Client: An isoleucine on a target helix, ringed by the binder's leucines, sits in the middle of this site. The target is a death-on-curing family toxin from a Bacteroidota type II toxin-antitoxin system, possibly one domain of it: MFGEPLYPEVYQKAGLYMYNVVCNHIFQDGNKRTGLQAALIFLLLNNYKFIASVNDDLLIQFTLDVASGQHSLESVQEWFKANIQPL

The starting minibinder has 94 residues: SPKERIQQAFIPIILELLEELRGQSSPEVAEIVAKIEEALRNGAPPEEVKKLAEELGKADPKNKAARLLVGLIISVVTGDFEKNGALENFLKNQ

Consultant: That isoleucine is the target's I41. All the structures and binding changes we discuss are computed, not measured. Each mutant is built on and compared with the incumbent, the best design so far.

Client: In binder helix 1, L17 touches target A38, I41 and F42, while E20 lies against F42 and L45. Would L17->F + E20->I hurt the binder's grip?

Consultant: No, it is predicted to improve it, and both replacements carry forward. F17 keeps those contacts and adds target Y17 and L45, while I20 rests on L45. More hydrophobic surface probably suits this greasy patch, though neither replacement can be credited alone.

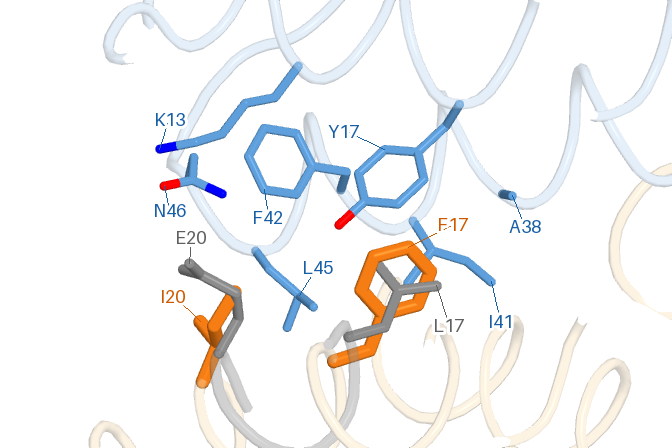
L17->F + E20->I by target Y17, I41, F42 and L45, with old side chains gray, new ones orange and target residues blue. These views use one predicted model apiece and draw its polar contacts as dashes; the text follows the consensus of the predictions, so the two can differ.

Client: F90, in binder helix 5, leans on target L40 and L44. Up, down or flat after F90->Y?

Consultant: Sharply up in the prediction, giving a new incumbent. Y90 meets the same leucines, so the contacts don't explain the gain.

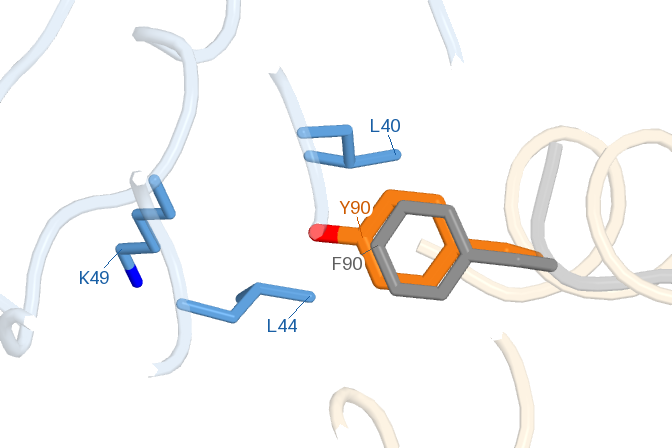
F90->Y beside target L40, L44 and K49.

Client: Binder F17 spans target Y17, A38, I41, F42 and L45. Is binding lost with F17->M?

Consultant: Yes, predicted binding declines steeply. Methionine misses target F42, and new contacts elsewhere, including a salt bridge from binder E16 to target K13, don't compensate. A flat ring probably fills this spot better than a flexible chain.

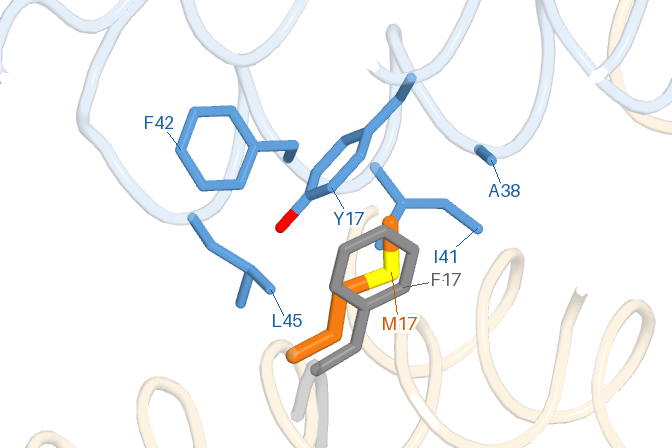
F17->M among target Y17, I41 and F42.

Client: L69, in binder helix 4, touches target I41. Is binding diminished by L69->V?

Consultant: Yes, greatly, the prediction says. Valine, a carbon shorter, only grazes I41, so reach seems to matter.

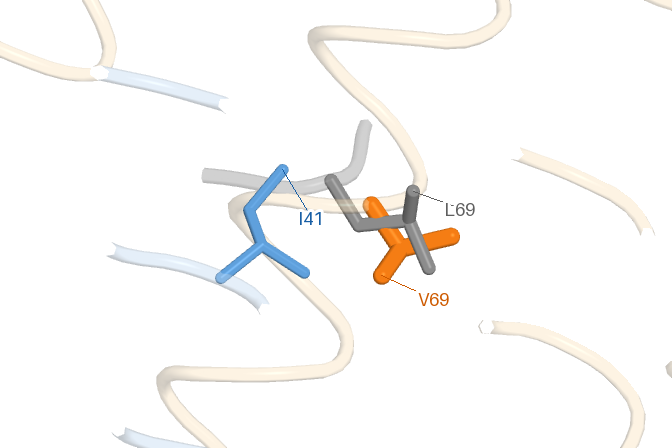
L69->V next to target I41.

Client: Binder F10, in helix 1, contacts target V21, F27 and T34. Binder L68, in helix 4, covers target L40 and I41, its backbone hydrogen-bonding to Q37. Would F10->H + L68->E hurt the grip?

Consultant: Yes, it is expected to weaken it. H10 hydrogen-bonds to T34 but leaves V21 and F27, while E68 keeps leucine's contacts. The binder shifts, and its Y90 loses target L44. Polar groups on hydrophobic surface are the likely cost, at either position or both.

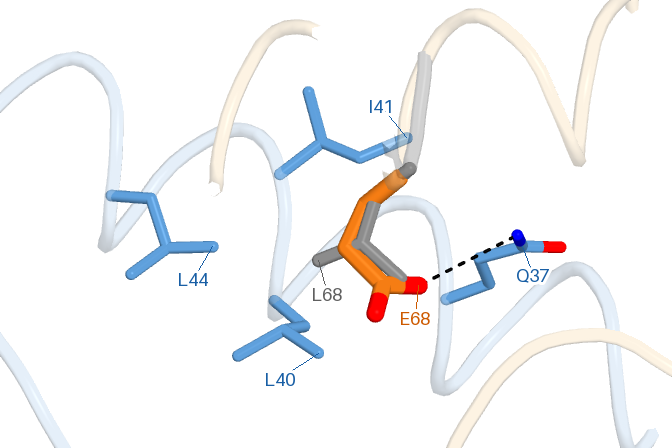
L68->E near target Q37, L40 and I41.

Client: Take binder L68 alone, on target Q37, L40 and I41. Up, down or flat after L68->R?

Consultant: Down, as modelled. Arginine still lies over L40 and I41, but the backbone bond to Q37 is gone. Its charge probably fits poorly among these nonpolar side chains.

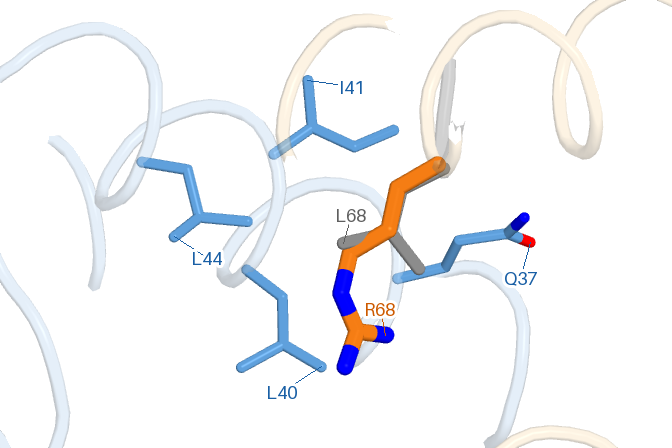
L68->R near target Q37, L40 and I41.

Client: Binder E16, in helix 1, hydrogen-bonds to target Y17, and binder A65, in helix 4, nestles against target L44 and L45. Is binding lost with E16->Y + A65->I?

Consultant: Yes, predicted binding falls heavily. No reliable bound arrangement emerges, so there are no contacts to read. Isoleucine may crowd alanine's space, or the loss of glutamate may matter.

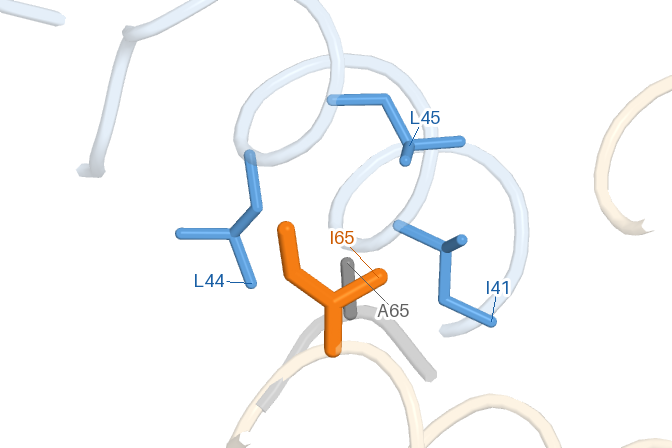
A65->I by target I41, L44 and L45.

Client: Binder Q24, in helix 1, hydrogen-bonds to the backbone of target L45, and binder Y90 sits on target L40 and L44. Is binding diminished by Q24->L + Y90->F?

Consultant: No, it is computed to be about the same, and the incumbent stays. L24 gives up the bond and hardly reaches L45, while F90 keeps both leucines. Given tyrosine's earlier advantage, L24 may be offsetting its removal, but the contacts don't show how.

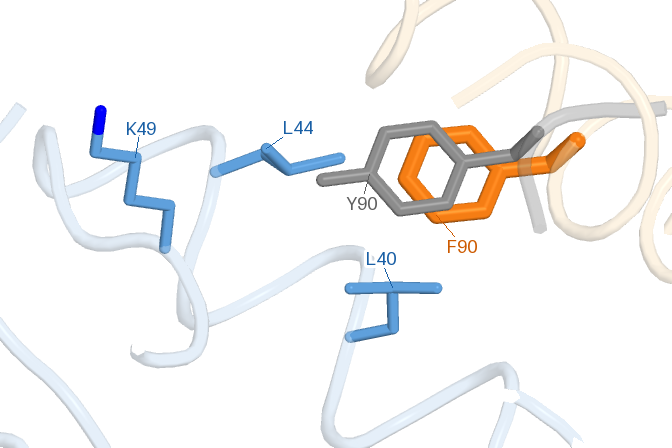
Y90->F beside target L40, L44 and K49.

Client: In the incumbent, binder I20 touches target F42 as well as L45. Would I20->L hurt the grip?

Consultant: Yes, it is predicted to weaken it. Leucine has the same partners, so the contacts offer no explanation. Isoleucine's branching may simply fit more snugly.

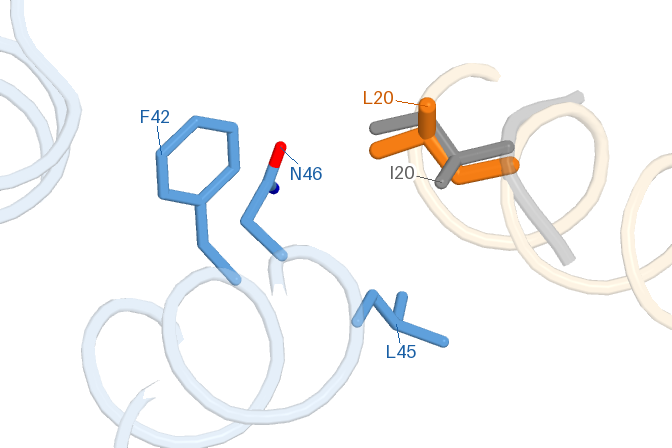
I20->L by target F42, L45 and N46.

Client: Back to binder L68, over target L40 and I41 and bonded to Q37. Up, down or flat after L68->A?

Consultant: Far down, by prediction. Alanine retains only I41. Elsewhere, binder F10 loses target F27, while binder I6 and K64 pick up target N31 and L44, respectively. A methyl group is probably too small to cover this surface.

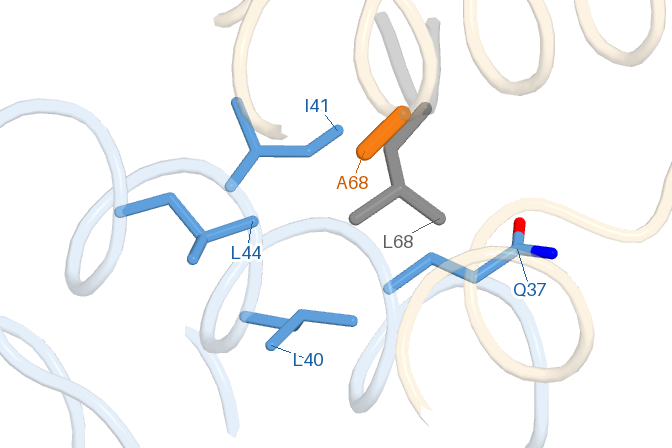
L68->A near target Q37, L40 and I41.

Client: Binder I20 rests on target F42 and L45, and binder Y90 on target L40 and L44. Is binding lost with I20->E + Y90->F?

Consultant: Yes, modelled binding drops sharply, and the binder has no dependable placement. Both replacements restore starting residues. Charge beside a hydrophobic patch and the missing hydroxyl could each contribute.

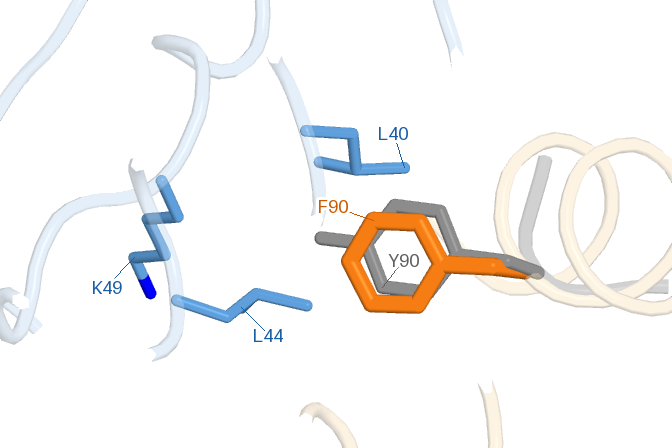
Y90->F with target L40, L44 and K49.

Client: Binder F17 occupies the patch from target Y17 to L45, and binder L68 meets target Q37, L40 and I41. Is binding diminished by F17->W + L68->M?

Consultant: Yes, it is predicted to be much diminished. Both new residues keep the old partners, and M68 also presses on Q37, but binder E16 loses its hydrogen bond to target Y17. Tryptophan may be too bulky, or methionine too flexible.

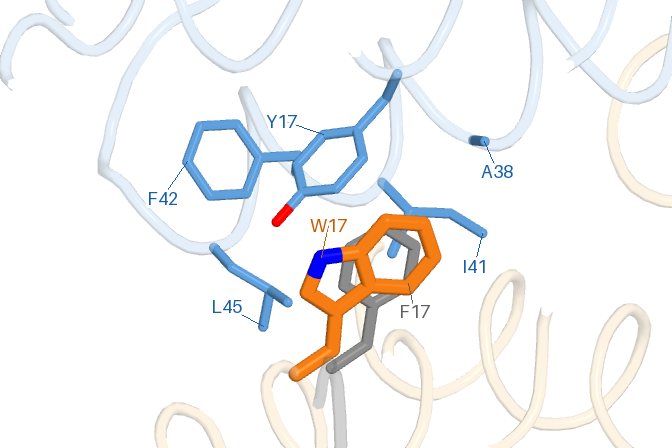
F17->W among target Y17, I41 and F42.

Client: Binder F17's ring lies among target Y17, A38, I41, F42 and L45. Would F17->H hurt the grip?

Consultant: Yes, it is expected to weaken it badly. Histidine gains a hydrogen bond to target Y17 but, like methionine, loses F42. Its smaller, polar ring seems a poor match for the patch.

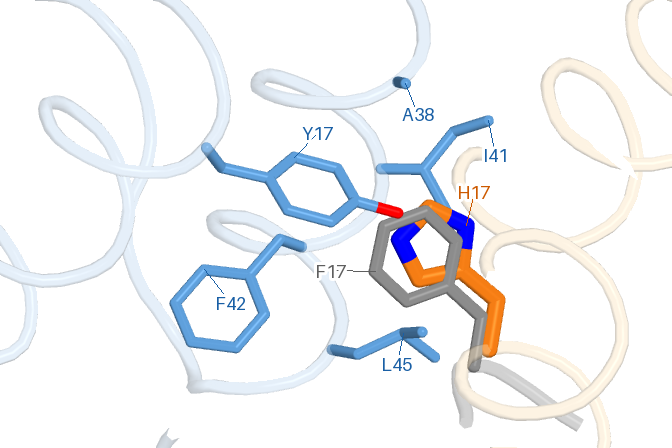
F17->H among target Y17, I41 and F42.

Client: Binder L69 contacts target I41. Up, down or flat after L69->Y?

Consultant: Steeply down in the prediction, with no trustworthy model of the complex. Tyrosine may be too large where valine is too short, suggesting a leucine-sized space.

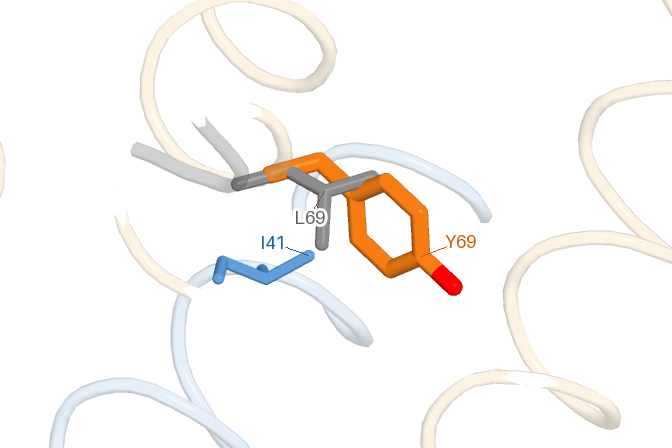
L69->Y next to target I41.

Client: G71, in binder helix 4, just brushes target Q37. Is binding lost with G71->S?

Consultant: No, a gain is predicted, and this mutant becomes the incumbent. Serine also scarcely meets Q37, and binder E88 now lies near target D56, a like charge, so the contacts don't account for it. Serine may steady the helix relative to glycine.

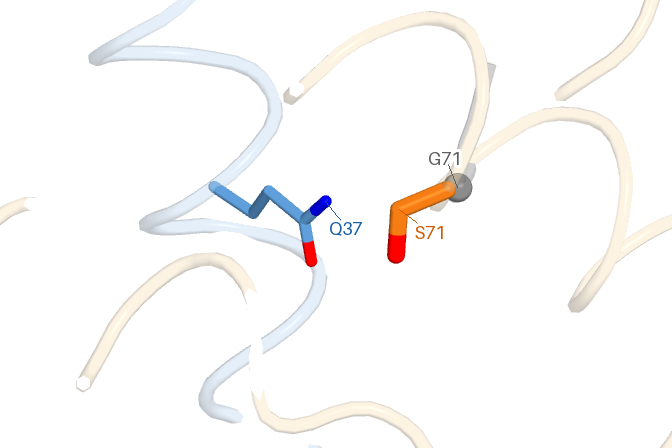
G71->S near target Q37.

Client: I6, in binder helix 1, touches I26 and F27 on a target loop. Is binding diminished by I6->V?

Consultant: No, predicted binding is about level, so I6 stays. Valine keeps F27 but loses I26, and binder F81 slips off F27. Binder R5 and A9 pick up I26 and F27, respectively, which may compensate.

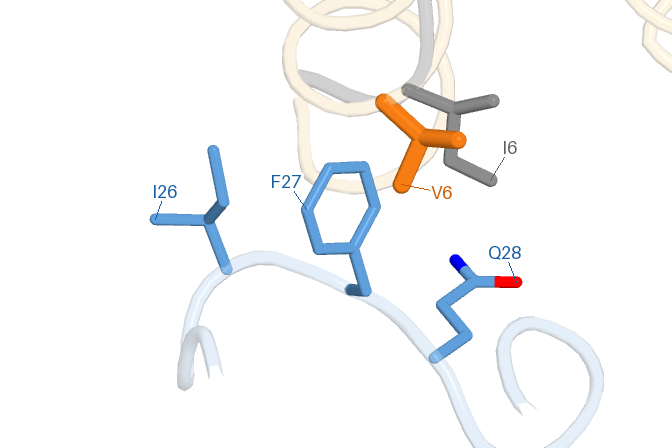
I6->V by target I26, F27 and Q28.

Client: Binder Q24 hydrogen-bonds to the backbone of target L45. Would Q24->K hurt the grip?

Consultant: No, binding is expected to hold steady, and the incumbent stands. Lysine loses the bond and only skims target L45 and N47, suggesting the bond contributes little.

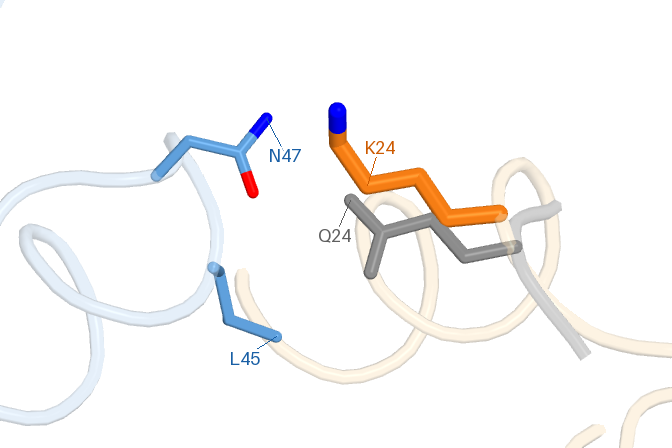
Q24->K by target L45 and N47.

Client: Which design comes out best overall?

Consultant: The one carrying L17->F + E20->I + G71->S + F90->Y, with a confidently modelled interface and far better predicted binding than the start: SPKERIQQAFIPIILEFLEILRGQSSPEVAEIVAKIEEALRNGAPPEEVKKLAEELGKADPKNKAARLLVSLIISVVTGDFEKNGALENYLKNQ

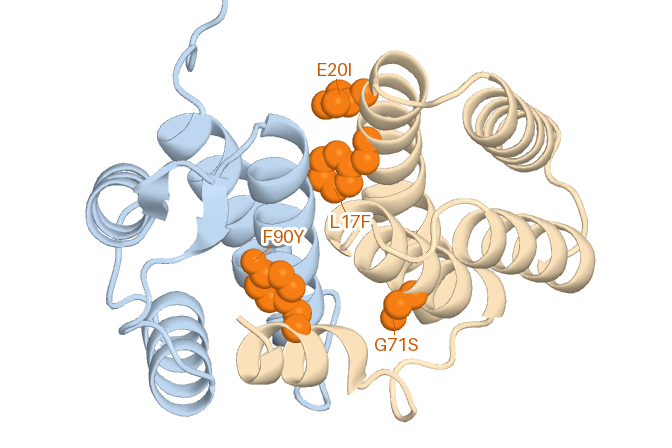
The final complex, with the target pale blue, the binder pale orange and the replaced side chains as orange spheres.

Client: What does this target want from a binder?

Consultant: The predictions favor closely fitted hydrophobic side chains over the target helix bearing L40, I41, F42, L44 and L45. On the binder, that means phenylalanine at 17, isoleucine at 20 and leucines at 68 and 69. They also favor tyrosine at 90 and serine at 71, for less clear reasons. Binder F10, E16 and A65 seem worth keeping, though they change only in paired replacements, while positions 6 and 24 show some tolerance.

They disfavor charge or a small side chain at 68, a shorter or much larger one at 69, and methionine or histidine at 17. Even leucine at 20 lowers predicted binding, so shape appears to matter alongside hydrophobicity.